# An antibody interface on a PRC-barrel protein

The target is a PRC-barrel domain-containing protein from the bacterial family Erythrobacteraceae. The site lies mainly on β-strands and mixes hydrophobic and charged side chains.

Target sequence: MTDTHDRFDELEDLGHWQLVNHEQDIRGFPVMDQTGKSYGTIKDLLVDKTKEHVAAVRLDDGRMVAASNLEIRNREVIYHNDGAASRMDYARVRRPD

Starting antibody Fv: VH: QVQLVQSGAEVKKPGSSVKVSCKASGGTFNNDFVSWVRQAPGQGLEWMGWIFPALGYANYAQKFQGRVIITADESSNTAYMELNSLKSEDTAVYYCAKEEQYYTDGKPKTGLWALDIWGQGTMVTVSS VL: DIVLTQTPLSLPVSLGDQASISCRSSQSVLKYGGDALLHWYLQKPGQSPKLLIYKVSNRFSGVPDRFSGSGSGTDFTLKISRVEAEDLGVYFCSQIGEGRRFTFGAGTKLELK

Predicted complex (target, then binder):
């Protein structure tokens, strides 16, 4: 099992990793809090290389938000302080062979 | 308002280990990075590492790599710093710290790792 | 890691003096949205450090306007236009770099003559 130090990396820094389903790419989507106020805009996706999925998002101001706190709707994302229903396998990633 | 409350002072022998706790009171670690910073008596601040509790994603300063283990229990809003193979040079006050994240008028307060919430510090004394 | 060199290490003053503290980095400080991630803290005796200035020049909530920060690239300065007794203590600069790794300057002790 790889060291946890090497487990996570942002997708744009991983030149050979990609989303399995490109339509699940939420980079550029606005994030709103539960009251409808802007929380920020998604700039990159943090990849868990061991589980091969998106584990978190990085916002335009540098904050990191775990995918478990995000509810993905139409063309927007809702941040939930106490966690959201959406779970594992939100966006699978792979390293091309 | 969130406060960081740390475990009490400890006296340790060389070669032993210490584990310091840091609990969020009045709030949660809500997608925060929690840093550990130490200060030897009369000396400056030294960053040891951080953890993102939601994922167990930790990073360590090179000086402490291999001796420090930073963990968190998100359900109890508590972070931990364990330092192994203690030496007298490890005598210091150990702080946990984090950025307070909240929207005021839809904007974050500071952003970008400015540590504005600090625990009270935990004195760890390593003596023969 | 980036090394932050503060000068002076000790700065004796009289109340009402202007004070200037330098922080020099070994390489350019990381920027986010055009803003360098260079921060200043004040630690008063017996207290935890407190945030004073973030991203070079932004005063944290409740910080008086006699404090100002400036600089770019590798050279940063904290100025106090008129030192008051409550300003005495140790000032630290800090930066956050690649991999969100922190470093701190060694500190500058502002003390009465």
């Amino acid at each position: 099992m790889t060291d946890t130090h090497d487990r996570f990396d942002e997708l744009e820094d991983l030149g050979h990793w990609q989303l399995v389903n490109h339509e699940q790419d939420i980079r550029g989507f606005p994030v709103m809090d539960q009251t409808g106020k802007s929380y920020g805009t998604i700039k990159d996706l943090l990849v868990d290389k061991t589980k091969e999925h998106v584990a978190a998002v990085r916002l335009d101001d540098g904050r990191m938000v775990a995918a478990s706190n995000l509810e993905i709707r139409n063309r927007e994302v809702i941040y939930h302080n106490d966690g959201a229903a959406s779970r594992m396998d939100y966006a699978r990633v792979r390293r091309p062979d | 308002q969130v406060q960081l409350v740390q475990s009490g002072a400890e006296v340790k022998k060389p070669g032993s280990s210490v584990k310091v706790s840091c609990k969020a009171s009045g709030g949660t670690f809500n997608n925060d990075f929690v840093s550990w910073v130490r200060q030897a008596p009369g000396q400056g601040l030294e960053w040891m590492g951080w953890i993102f509790p939601a994922l167990g994603y930790a990073n360590y300063a090179q000086k402490f790599q291999g001796r420090v283990i930073i963990t968190a229990d998100e359900s109890s809003n508590t972070a931990y710093m364990e330092l192994n193979s203690l030496k007298s040079e490890d005598t210091a006050v150990y702080y946990c710290a984090k950025e307070e994240q909240y929207y005021t008028d839809g904007k974050p307060k500071t952003g970008l790792w400015a540590l504005d919430i600090w625990g009270q510090g935990t004195m760890v004394t390593v003596s023969s | 890691d980036i090394v932050l060199t503060q000068t002076p290490l000790s700065l004796p003053v009289s109340l009402g003096d202007q004070a200037s503290i330098s922080c020099r980095s070994s390489q350019s400080v990381l920027k986010y949205g055009g803003d360098a991630l260079l921060h200043w803290y004040l630690q008063k005796p017996g207290q935890s450090p407190k945030l004073l200035i973030y991203k070079v020049s932004n005063r944290f909530s409740g910080v008086p306007d006699r404090f100002s920060g400036s600089g770019s690239g590798t050279d940063f300065t904290l100025k106090i236009s008129r030192v008051e007794a409550e300003d005495l203590g140790v000032y630290f600069c800090s930066q956050i770099g690649e991999g969100r790794r922190f470093t701190f300057g060694a500190g500058t002790k502002l003390e009465l003559k």

All structures, and all gains, losses and ties in binding, are computed rather than measured. Antibody residues are marked HC (heavy chain) or LC (light chain), unmarked residues belong to the target, and numbering runs sequentially along each chain. Each variant is built on and compared with the template, the best design so far.

## The loops around G62, M64 and A55

The variant HC F52P/LC Y32H is predicted to weaken affinity greatly. In the template, HC F52 of CDR-H2 rests on M64 and V65, while LC Y32 of CDR-L1 hydrogen-bonds to R58 and lies against D61 and G62. Proline removes an aromatic surface and histidine shortens another, but the variant has no reliable pose to show which matters.

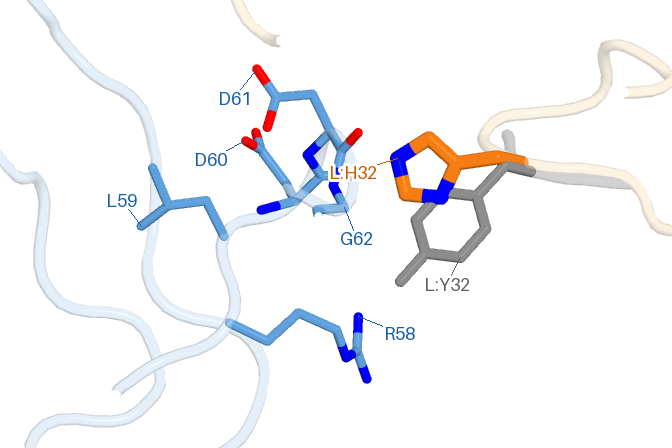
LC Y32H is overlaid on the template's pose near R58, D61 and G62, with the old side chain gray, the new one orange and target residues blue. These views use one predicted model apiece and draw its polar contacts as dashes; a bond that most other predictions lack is treated as absent in the text.

Per the model, HC A54S/LC R100Q probably impairs recognition severely. HC A54 only grazes A66, and LC R100 of CDR-L3 hydrogen-bonds to the G62 backbone. The changes add a hydroxyl and remove a positive charge, but their new contacts are unknown because the antibody cannot be placed with confidence.

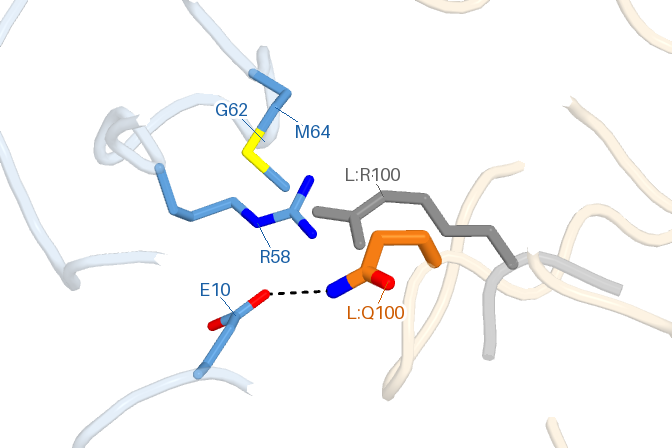
LC R100Q is shown with E10, R58, G62 and M64.

As far as predicted binding goes, HC L55M/HC G106N is highly detrimental. Methionine keeps the contacts of HC L55 with F8 and A55 and also reaches A56. HC position 106, in CDR-H3, makes no lasting contact before or after, and the HC K109 backbone gains a hydrogen bond to R63. These contacts do not explain the loss.

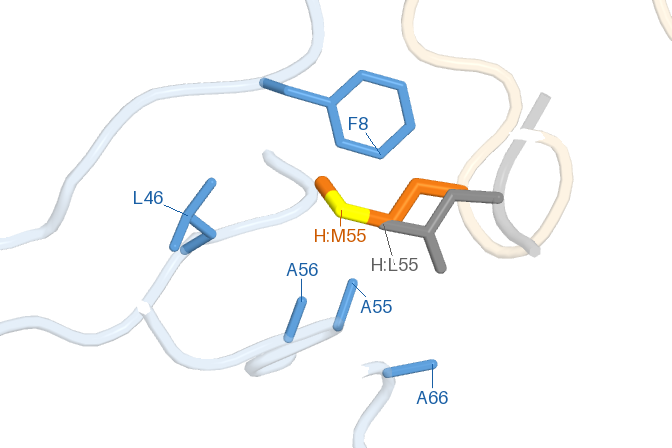
HC L55M is shown among F8, L46, A55 and A56.

HC N30K/HC L55M is expected to lower affinity sharply. HC N30 of CDR-H1 has no stable contact to lose, and the variant yields no dependable pose. Since both methionine variants fare poorly, the surface at F8 and A55 may prefer branched leucine to a more flexible chain, although neither tests this alone.

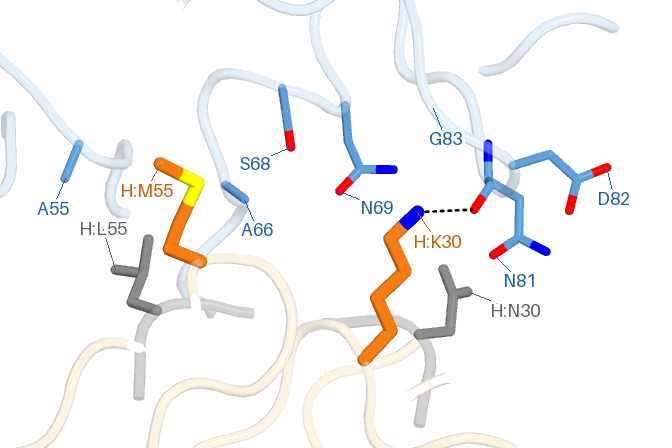
HC N30K/HC L55M is shown with A55, A66, N69 and N81.

In the model, HC N31F/HC P108W probably does great harm to recognition. HC N31 lies against V65 and hydrogen-bonds to N69 and the A66 backbone, whereas HC P108 merely brushes D61 and R63. Phenylalanine cannot make the amide's bonds, a plausible reason why no clear pose emerges, though the bulky tryptophan may contribute.

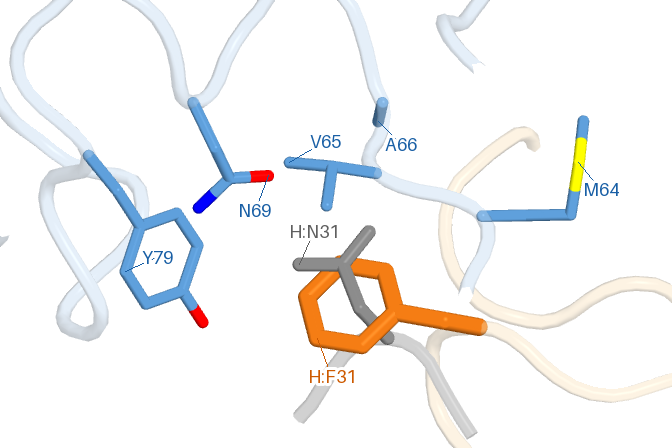
HC N31F is shown beside V65, A66, N69 and Y79.

## CDR-H3 and the surface around V65

For computed binding, HC Y102F/HC T104S is beneficial. HC Y102 has no persistent contact, but phenylalanine settles against Y39, R63, V65 and Y79, and the HC Q101 backbone gains a hydrogen bond to R63. Losing the hydroxyl may let the ring enter this largely nonpolar patch. HC position 104 remains unengaged, though an indirect effect is possible. Both changes enter the template.

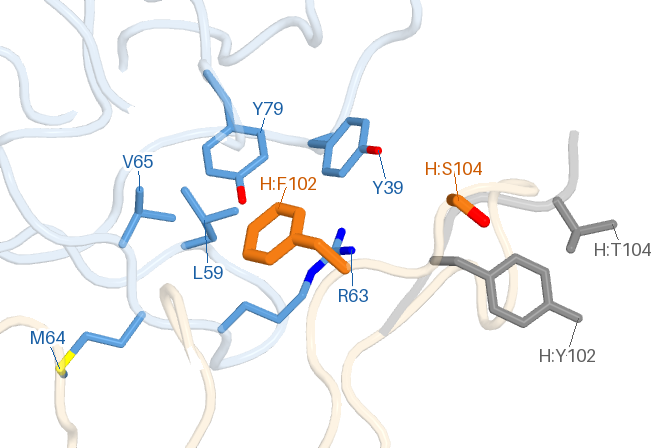
HC Y102F/HC T104S is shown with Y39, R63, V65 and Y79.

HC N31I/LC Y32F is predicted to weaken affinity greatly. In this template, LC Y32 also touches D60 and hydrogen-bonds to the L59 backbone as well as R58. The variant removes its hydroxyl together with the HC N31 amide and has no trustworthy pose, so the effects cannot be separated.

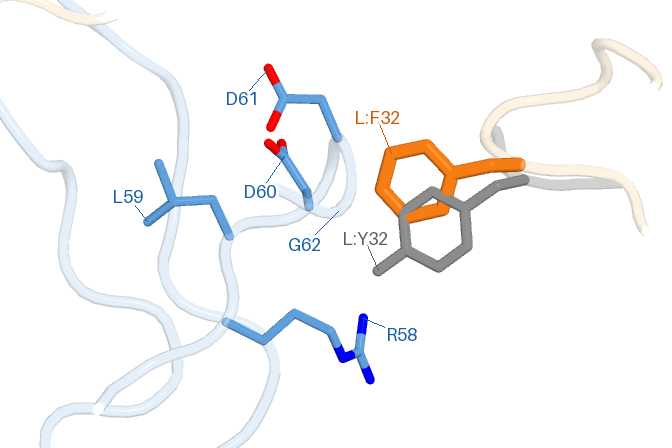
LC Y32F is overlaid on the template's pose beside the stretch from R58 to G62.

## The hydrophobic residues F8, L46 and M64

Per the model, HC F33G/HC L55I probably impairs recognition. Isoleucine preserves the contacts with F8 and A55, but glycine removes the CDR-H1 ring that covers M64. HC F52 gains contact with V65 and HC Y57 with M64, while LC R100 comes close to the similarly charged R58. The missing ring and charge repulsion may outweigh the new packing.

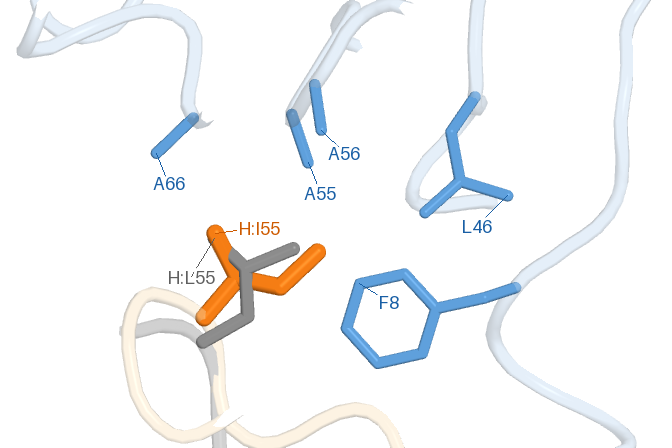
HC L55I is shown among F8, L46, A55 and A56.

As far as modelled binding goes, HC Y57F/HC G106D is about neutral. Phenylalanine meets F8 and L46 just as the CDR-H2 tyrosine does, suggesting that the hydroxyl is dispensable. HC position 106 loses only a glancing touch with K37. The template stays as it is.

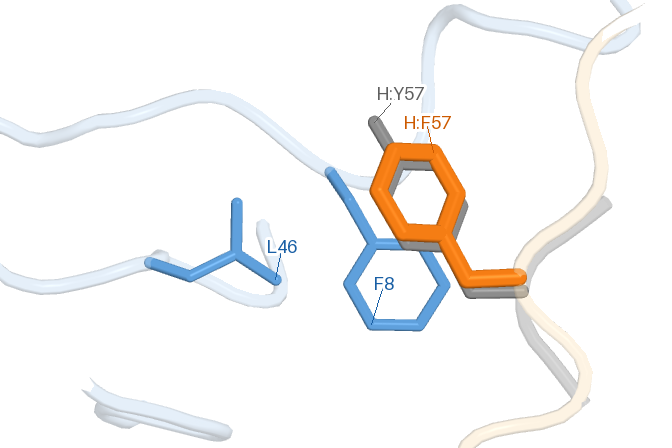
HC Y57F is shown with F8 and L46.

HC Y57V/LC Y32N is expected to cut affinity steeply. Smaller side chains replace the rings that lie on F8 and L46 and along R58 to G62, and no convincing pose remains. Valine may be too short to fill the role of HC Y57, but the LC change could also be responsible.

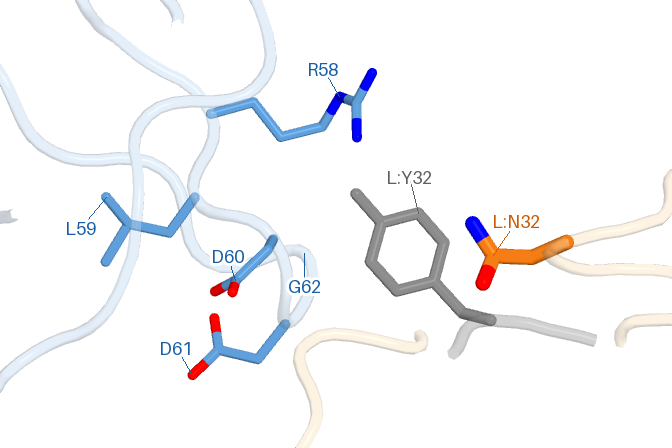
LC Y32N is shown beside the stretch from R58 to G62.

## CDR-H1 at A66 and N69

According to the model, HC N31F/LC R100M probably damages recognition badly. HC F31 reaches V65 and Y79 but lacks the hydrogen bonds to A66 and N69. Methionine gives up the bond from LC R100 to G62, and HC Q101 loses its bond to the M64 backbone. The added nonpolar contact apparently cannot repay these polar losses.

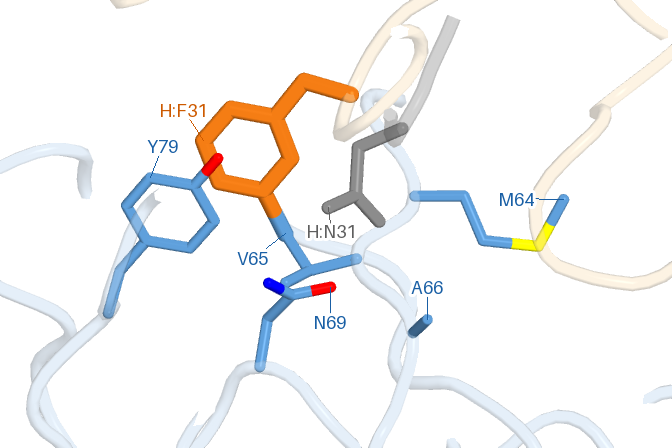
HC N31F is shown with M64, V65, A66, N69 and Y79.

For predicted binding, HC N31I/HC G111Q is strongly detrimental. Isoleucine exchanges the asparagine's contacts for Y79, and HC Q111 leans on R63 where glycine only skimmed D61. The pose shifts, bringing HC F52 onto A66 and HC P108 onto Y39. Large losses with different partner changes now point to the HC N31 amide as an anchor.

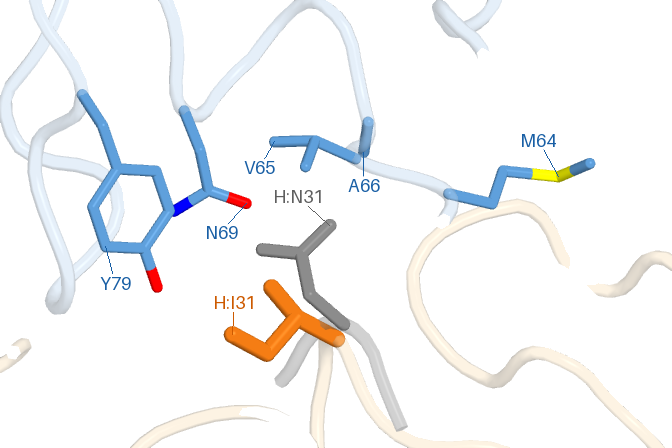
HC N31I is shown beside V65, A66, N69 and Y79.

## The segment from D61 to M64

HC E99D/LC Y32I is predicted to improve affinity. LC I32 keeps only D61 from the tyrosine's broad set of contacts, and HC position 99 in CDR-H3 has no stable contact in either form. LC R100 releases G62, while HC Y57 gains M64 and the HC K109 backbone bonds to R63. A lighter LC contact may let the HC seat better, although neither change is isolated. Both are carried forward.

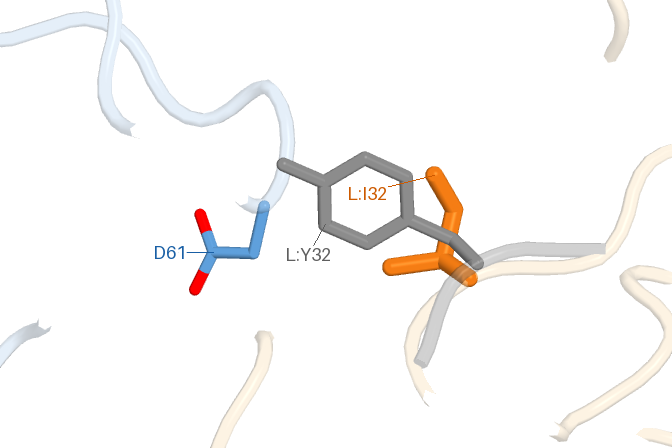
LC Y32I is shown at D61, with the previous binder overlaid on the new pose.

Per the model, HC F33H/HC G111F probably leaves recognition about intact. Histidine retains little of the ring contact with M64, while HC F111 turns a faint touch on R63 into packing. HC F52 gains V65, and HC Y103 meets N81 and hydrogen-bonds to target D33, but HC K109 loses its bond to R63. Gains and losses may cancel, and the template is unchanged.

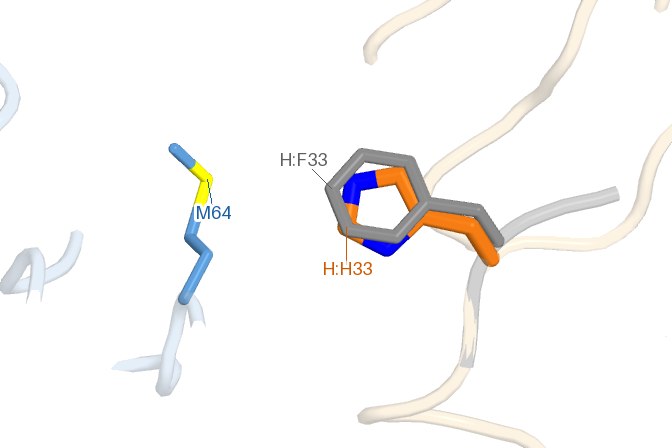
HC F33H is shown with M64.

As far as computed binding goes, HC F33S/LC I32A is very detrimental. Serine loses M64, and alanine hardly reaches D61. HC Y57 also leaves M64, and HC Q101 no longer bonds to its backbone. As with glycine, a small residue at HC position 33 may leave this region poorly supported, though the LC change could share the blame.

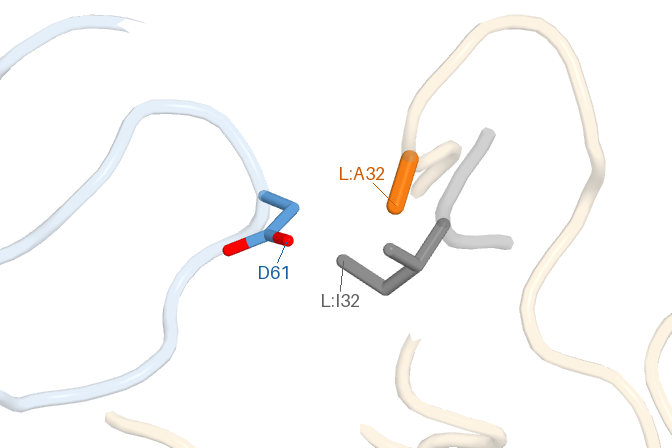
LC I32A is shown with D61.

HC Q101Y/HC G106A is expected to weaken affinity greatly. HC Q101 lies against R63 and M64 and hydrogen-bonds with each, whereas tyrosine keeps only the packing on R63. HC position 106 loses its slight touch with K37. HC Y57 leaves M64, and HC F102 and HC K109 disengage from R63, although LC R100 regains its bond to G62. The glutamine may therefore organize the surrounding contacts.

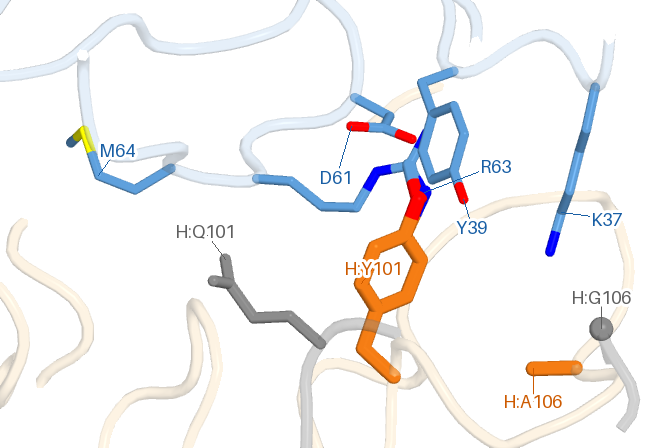
HC Q101Y/HC G106A is shown with K37, Y39, R63 and M64.

## The whole interface

The best design carries HC E99D/HC Y102F/HC T104S/LC Y32I. It has a confidently modelled interface and is predicted to bind far better than the starting antibody.

Final sequence: VH: QVQLVQSGAEVKKPGSSVKVSCKASGGTFNNDFVSWVRQAPGQGLEWMGWIFPALGYANYAQKFQGRVIITADESSNTAYMELNSLKSEDTAVYYCAKDEQFYSDGKPKTGLWALDIWGQGTMVTVSS VL: DIVLTQTPLSLPVSLGDQASISCRSSQSVLKIGGDALLHWYLQKPGQSPKLLIYKVSNRFSGVPDRFSGSGSGTDFTLKISRVEAEDLGVYFCSQIGEGRRFTFGAGTKLELK

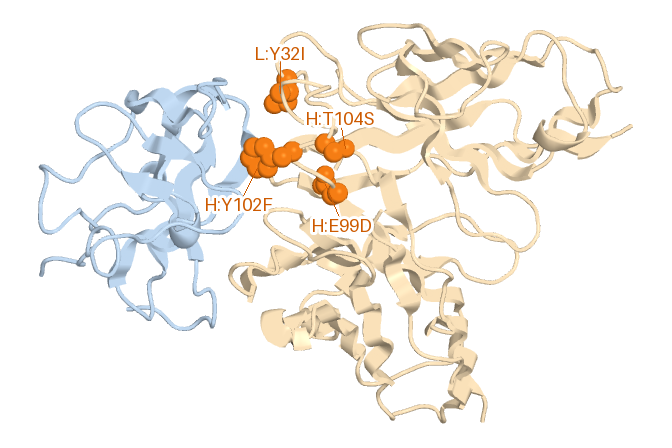
The final complex shows the target in pale blue and the antibody in pale orange, with the changed side chains as orange spheres.

The predictions favor a binder that holds the strand from R63 to A66 with amides and surrounds them with hydrophobic packing. HC N31 bonds to N69 and the A66 backbone, and HC Q101 to R63 and the M64 backbone. Rings at HC positions 33 and 52 cover M64, HC L55 meets F8 and A55, and either tyrosine or phenylalanine at HC position 57 suits F8 and L46. Phenylalanine at HC position 102 extends the packing to Y39, R63 and V65. On the LC, isoleucine against D61 appears sufficient, at least alongside HC D99.

The predictions disfavor replacing the amides with hydrophobic or aromatic residues, trading the HC rings for small side chains, and placing methionine at HC position 55. Because every variant pairs two changes, these preferences remain inferences, best supported where losses recur with different partners, as at HC N31.